# Designing a minibinder for a phage tail assembly chaperone

The target is the phage tail assembly chaperone protein (E, or 41 or 14) from Burkholderiales.

Target sequence: METKPNSANIVRQQTGEVRAFSLAHPVRLKDGTTLEVLHLRRPTGGEMRNIEVTGRKPYDLTLQIIEATCGLTRAEADSIDGGDVTALMEIVLPFLESGTGAKQ

Starting binder: SIREAIRRIKEAYRGLRERGAREVLREVQEIAREQIPDFVLEIDEDEEDITEEEVKLIVFAVIFILILNS

Structure prediction before any mutation:
């Protein structure tokens, strides 16, 4: 709830930490573009709460987390190669943990 | 607290080789239920075939659920 949107946006972008991840297997999207690099950002608390915790399988939950951190639609996330999902998982988890105050 | 639960889960995961997947996952679920009483994560009887990579995926998912609850 910042009253200075330009300054607040700049600060949030820095504190939101964007991290680039290059897909080993690029994804061709419906609009004809190719998704080659994902940009990880810290999801807001609201975005995290919108992830369905009733997901029954761990892989499905992992994909939902990737959707939130990388700004992907469900269809885009479903198209990511399994090896890239595993690699993303290893990067995303520590990234989110640092946001919860795990730094020491 | 959520941070303490995450730390305990990681410590349980470090004991994977000594305790086996079944015991580690049971402890991870127990820790998660302390924080989220209705915690449910689908783990099949295939636990005999659960690889270290699959355990990592499950632990990853549990930690994410805990973060979502914080």
């Amino acid at each position: 709830m910042e009253t200075k949107p330009n300054s607040a946006n700049i600060v949030r972008q820095q504190t939101g930490e964007v991290r680039a991840f290059s897909l080993a297997h690029p994804v061709r999207l419906k609009d004809g573009t190719t998704l080659e690099v994902l940009h990880l950002r810290r999801p807001t608390g609201g975005e995290m709460r919108n992830i369905e915790v009733t997901g029954r399988k761990p892989y499905d939950l992992t994909l939902q987390i990737i959707e939130a951190t990388c700004g992907l639609t469900r269809a885009e996330a479903d198209s990511i190669d399994g090896g890239d999902v595993t690699a993303l998982m290893e990067i995303v988890l520590p990234f989110l943990e640092s946001g919860t105050g795990a730094k020491q | 607290s959520i941070r303490e639960a995450i730390r305990r889960i990681k410590e349980a995961y470090r004991g994977l080789r000594e305790r086996g997947a079944r015991e580690v996952l049971r402890e991870v679920q127990e820790i998660a239920r302390e924080q989220i009483p209705d915690f449910v994560l689908e783990i099949d009887e295939d636990e005999e075939d659960i690889t270290e990579e699959e355990v990592k995926l499950i632990v990853f998912a549990v930690i994410f659920i805990l973060i979502l609850n914080s």

All structures and outcomes here are computational predictions, and none has been checked by experiment.

## Helix 3 and the start of helix 1

The first mutant carries I63->V in binder helix 3, and predicted binding is essentially unchanged. Valine is one carbon smaller than isoleucine but still lies against target L93, while binder K56 picks up a contact with target T86. The starting design remains the current lead.

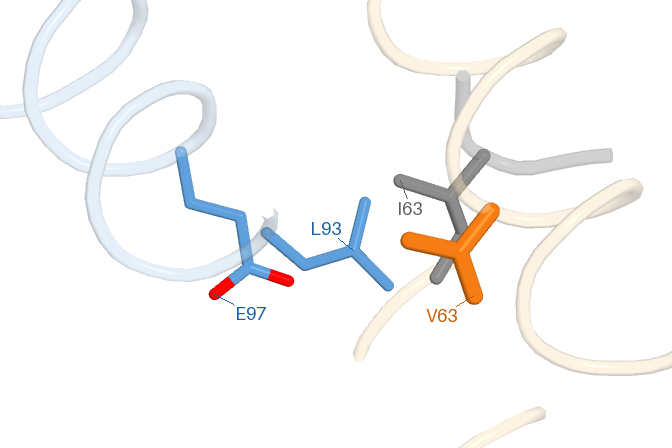
I63->V near target L93 and E97, with the old side chain in gray, the new one in orange and target residues in blue. These views use one predicted model apiece and draw its polar contacts as dashes; the text goes by what most predictions agree on, which may be fewer bonds.

The next mutant pairs R3->A in helix 1 with L68->V in helix 3, and the calculation is indifferent to it. Alanine gives up the arginine's hydrogen bond to the backbone of target T100, whereas valine keeps the leucine's nonpolar contact with target M48. The hydrogen bond appears dispensable, although the two mutations could offset each other. Neither is kept.

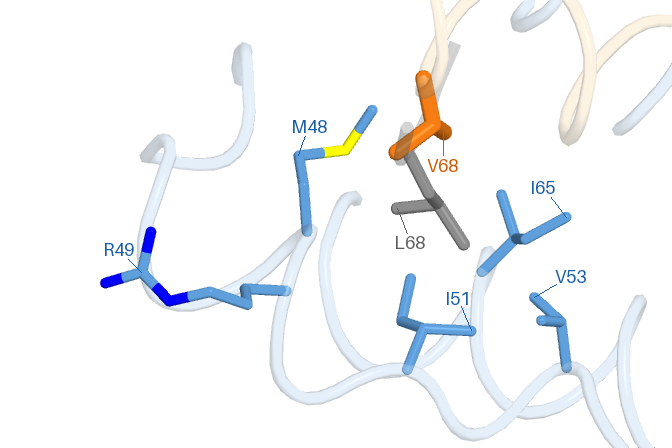
L68->V near target M48, I51 and V53.

## The middle of helix 3 and the binder loop

Combining L57->S and F60->D in helix 3 gives a predicted loss, and both are dropped. In the current lead, L57 rests against target Y59, T62 and M89, and F60 covers target T62, M89 and L93. The mutant cannot be placed reliably on the target, so its contacts are unknown. Small polar or charged groups probably make poor partners for this largely hydrophobic surface, but the blame cannot be divided between them.

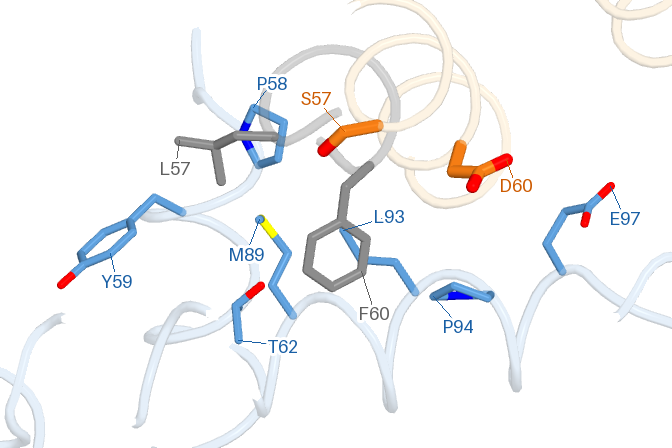
L57->S and F60->D near target Y59, T62, M89 and L93.

With L57->E alone, predicted affinity is lower, so leucine stays. Again no dependable complex emerges. Burying a carboxylate means stripping away its water, and the target residues around the leucine, Y59, T62 and M89, offer no positive charge in return, which may explain the result.

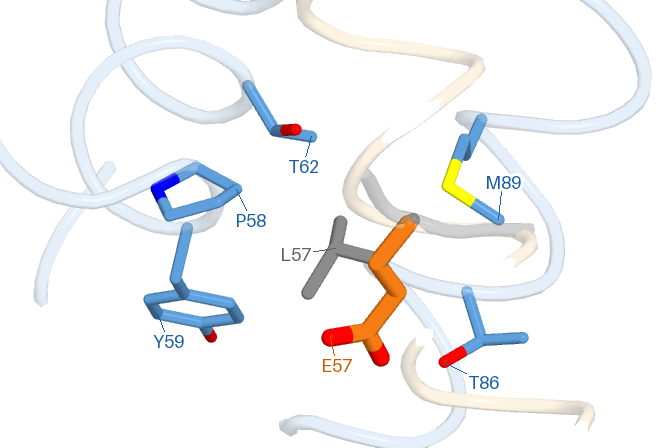
L57->E superimposed on the site formed by target Y59, T62 and M89.

The charge reversal E42->K, in the binder loop, is disfavored by the calculation and is set aside. E42 lies along target R56 and K57 and makes a backbone-to-backbone hydrogen bond with R56, while the mutant's position on the target is uncertain. Lysine could in principle make the same backbone bond, so repulsion from these positively charged neighbors is the likelier cause.

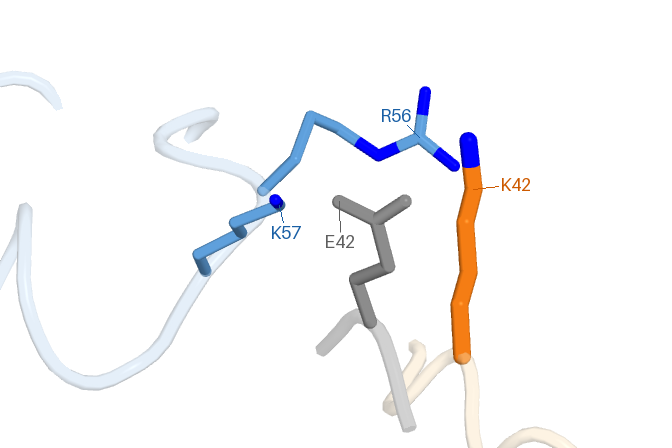
E42->K superimposed beside target R56 and K57.

L57->V brings a predicted gain, and this mutant becomes the current lead. Valine keeps the contacts with target Y59 and M89 but trades T62 for P58. Unlike serine or glutamate, it preserves the site's nonpolar character, and its shorter, branched shape may let helix 3 settle more snugly against the target's proline.

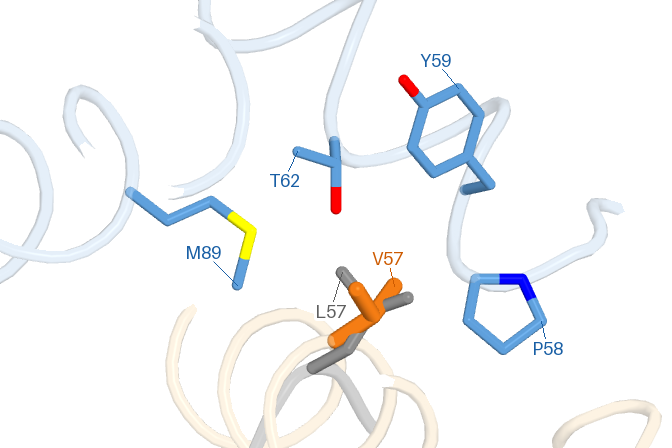
L57->V among target P58, Y59, T62 and M89.

## The target's hydrophobic face and charged rim

I63->L leaves predicted binding about where it was and is not adopted. Leucine meets target L93 just as isoleucine does. Nearby, binder F64 shifts from target M48, I51 and L61 to V92 and L93, and binder I67 gains target L96. Contacts are rearranged without net benefit, and position 63 seems to accept isoleucine, valine or leucine about equally.

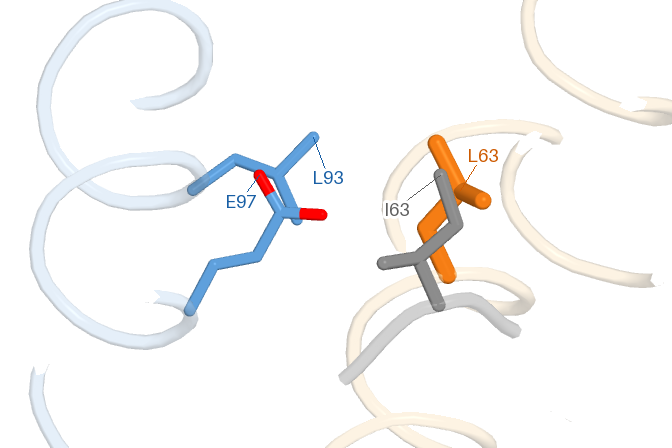
I63->L near target L93 and E97.

For R3->F in helix 1, predicted binding is reduced, and arginine is retained. In the current lead, R3 only grazes G101, K103 and Q104 at the target's C-terminal end, and phenylalanine brushes T100, G101 and Q104 just as lightly. These faint contacts do not explain the loss.

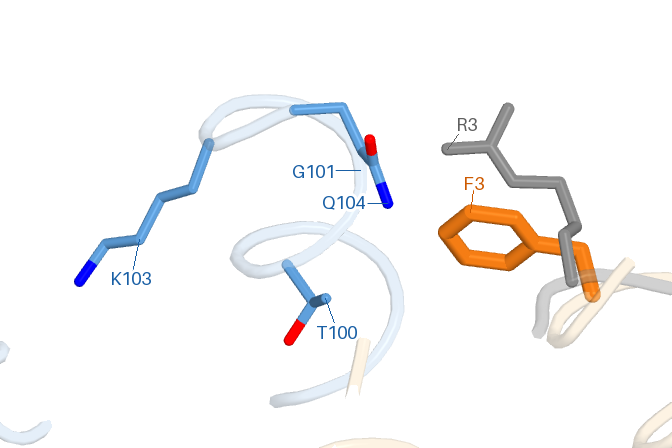
R3->F near target T100, G101, K103 and Q104.

A mutant with A61->R and F64->W, both in helix 3, shows a large predicted loss and is discarded. In the current lead, A61 sits against target P58, and F64 fits among target M48, I51, L61, I65 and L96. The model finds no convincing arrangement for the mutant. Both mutations add bulk to a closely fitted surface and arginine adds charge, so crowding is plausible, though either could be responsible.

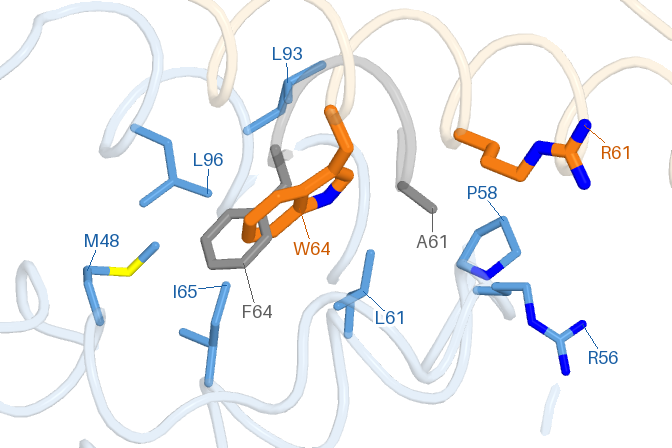
A61->R and F64->W near target M48, P58, L61, I65 and L96.

K10->Y in helix 1 together with K56->R in helix 3 is strongly disfavored by the calculation, and both lysines stay. K10 forms a salt bridge with target E97, and K56 forms one with target E90. Tyrosine cannot supply the charge, and arginine keeps it but changes its reach and shape. Losing the bridge to E97 is a reasonable suspect, but the mutant's binding mode is unresolved and neither mutation is tested alone.

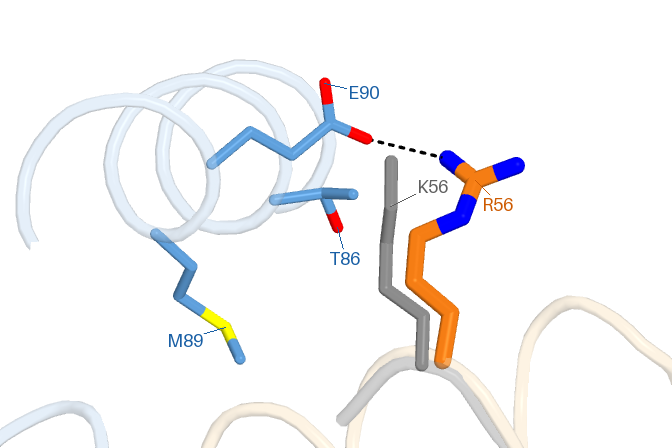
K56->R near target T86, M89 and E90.

Predicted affinity is higher with I9->A and Y13->W in helix 1, and the pair enters the current lead. Neither original residue touches the target consistently, nor does the new alanine. W13, however, reaches target M89, E90 and L93. Binder F60 also gains target V92, while binder K56 loses its close packing with target E90. The broad indole ring probably helps by extending the covered hydrophobic surface, although the alanine may contribute indirectly.

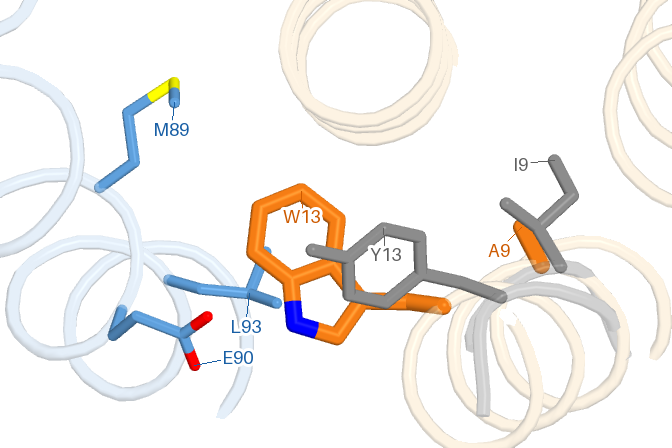
I9->A and Y13->W near target M89, E90 and L93, with the two binders superimposed.

## Aromatic and aliphatic contacts of the loop and helix 3

F39->H in the loop and I58->F in helix 3 make no appreciable difference to predicted binding, and the current lead stands. F39 has no stable contact here, and histidine only skims target T54 and G55. At position 58, the isoleucine's firm contact with target P58 fades to a glancing one, while binder V40 gains target V53. Small gains and losses may cancel.

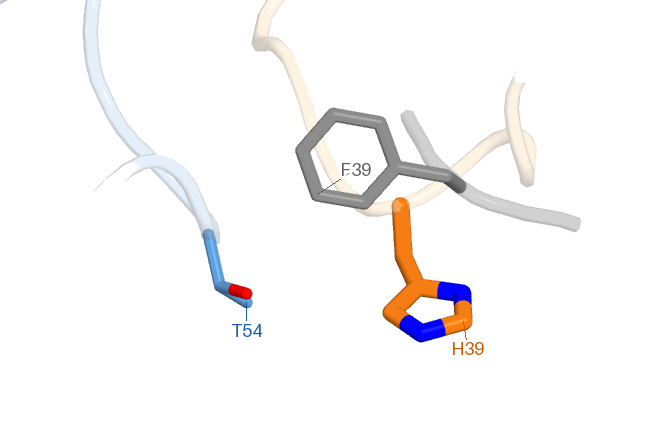
F39->H near target T54, with the two binders superimposed.

K10->Q in helix 1 with F60->S in helix 3 makes predicted affinity much lower, so neither is carried forward. Glutamine lacks the charge for the salt bridge to target E97, and serine cannot replace a ring that spans target T62, I65, M89, V92 and L93. No trustworthy complex is obtained. Both positions also feature in earlier predicted losses, but always with a second mutation, so their separate importance remains an inference.

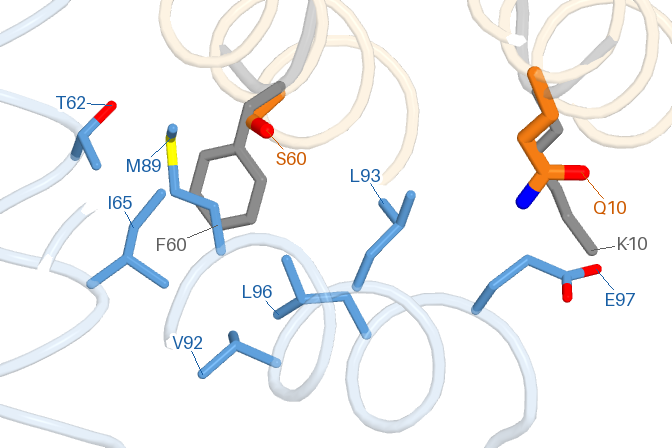
K10->Q and F60->S superimposed near target T62, I65, M89, L93 and E97.

Predicted binding is improved by F64->L and I65->V in helix 3, making this mutant the current lead. L64 keeps target I51 and L61 but lacks the phenylalanine's contacts with target I65 and L96 in this model. Binder V65 touches target V53, as the isoleucine did. A longer contact list is therefore not always preferred. Smaller nonpolar side chains may fit more comfortably here, consistent with the earlier result for the mutant containing W64, though neither mutation can be credited alone.

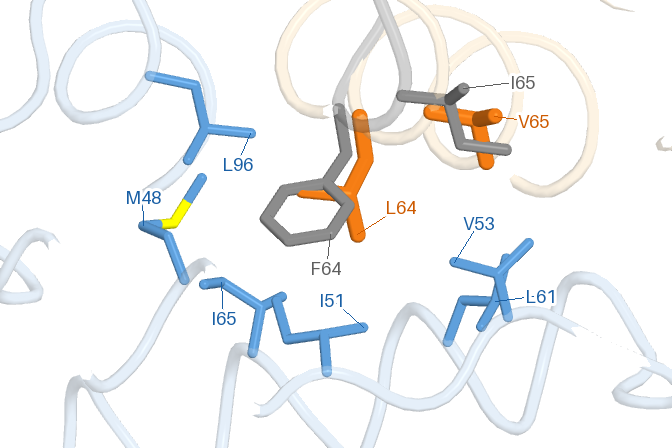
F64->L and I65->V near target I51, V53, L61, I65 and L96.

Pairing R3->S in helix 1 with F60->W in helix 3 produces a large predicted loss, and both are rejected. Serine loses only a fleeting contact with target Q104. Tryptophan retains target T62, I65, M89 and L93 and even adds a hydrogen bond to the M89 backbone. Meanwhile, binder L64 moves from target I51 to target I65, and binder I67 loses target L96. The larger ring may displace the end of helix 3, but these shifts hardly explain so large an effect, and position 3 may share the blame.

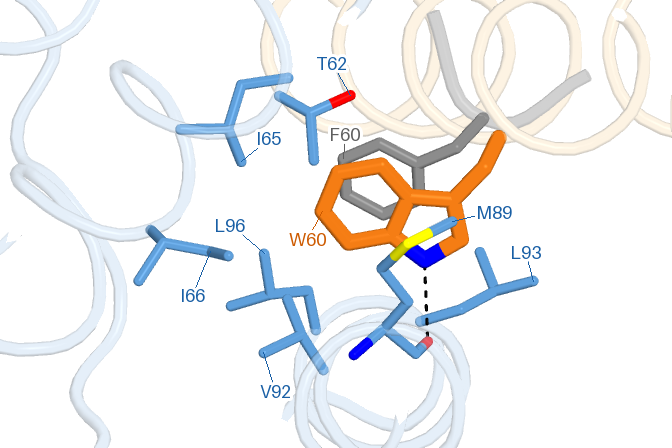
F60->W among target T62, I65, M89 and L93.

F39->Y in the loop is favored by the calculation and joins the current lead. By now, F39 lies against target V53 and L61. Tyrosine preserves those contacts and adds a hydrogen bond to the backbone of target R56. Its extra hydroxyl probably anchors the loop without sacrificing the ring's fit. The earlier histidine shows no such benefit, though it has a smaller ring and is tested in a different background.

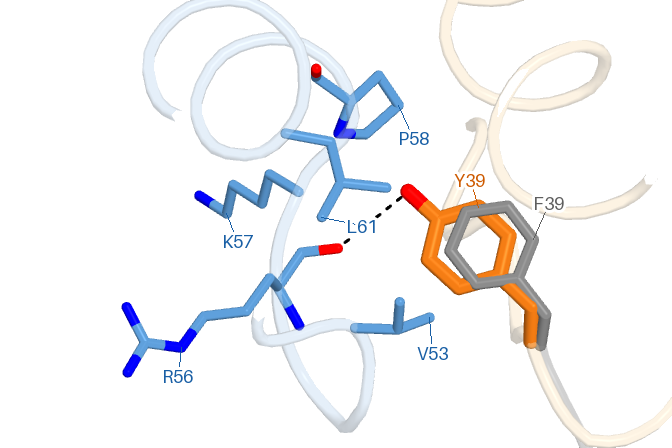
F39->Y near target V53, R56 and L61.

## The whole interface

This last mutant is the best design overall. It carries I9->A, Y13->W, F39->Y, L57->V, F64->L and I65->V, its interface is modelled with confidence, and its predicted binding is far better than that of the starting design.

Final binder: SIREAIRRAKEAWRGLRERGAREVLREVQEIAREQIPDYVLEIDEDEEDITEEEVKVIVFAVILVLILNS

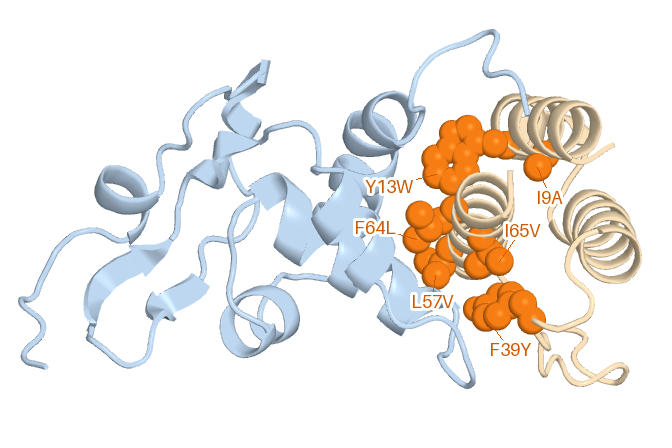
The final complex, with the target in pale blue, the binder in pale orange and the side chains that differ from the start as orange spheres.

The predictions favor a nonpolar face on binder helix 3, with each side chain sized to its site. V57 meets target P58, Y59 and M89, and I58 and the small A61 also lie against target P58. F60 spans target T62, I65, M89 and L93. Farther along, L64 meets target I51, L61 and L96, V65 meets target V53, and I67 and L68 cover target L96 and M48 respectively. Position 63, against target L93, tolerates several aliphatic residues.

Around this core, the predictions favor aromatic residues that can also form hydrogen bonds. Binder W13 covers target M89 and L93 and bonds to E90, while binder Y39 covers target V53 and L61 and bonds to the R56 backbone. Binder K10 and K56 supply positive charges for target E97 and E90.

The calculation argues against glutamate at binder position 57, lysine at 42 beside the target's basic loop, and phenylalanine at 3. On the less certain evidence of paired mutations, it also argues against polar or larger residues at 60, added bulk at 61 and 64, and replacing the salt-bridging lysines.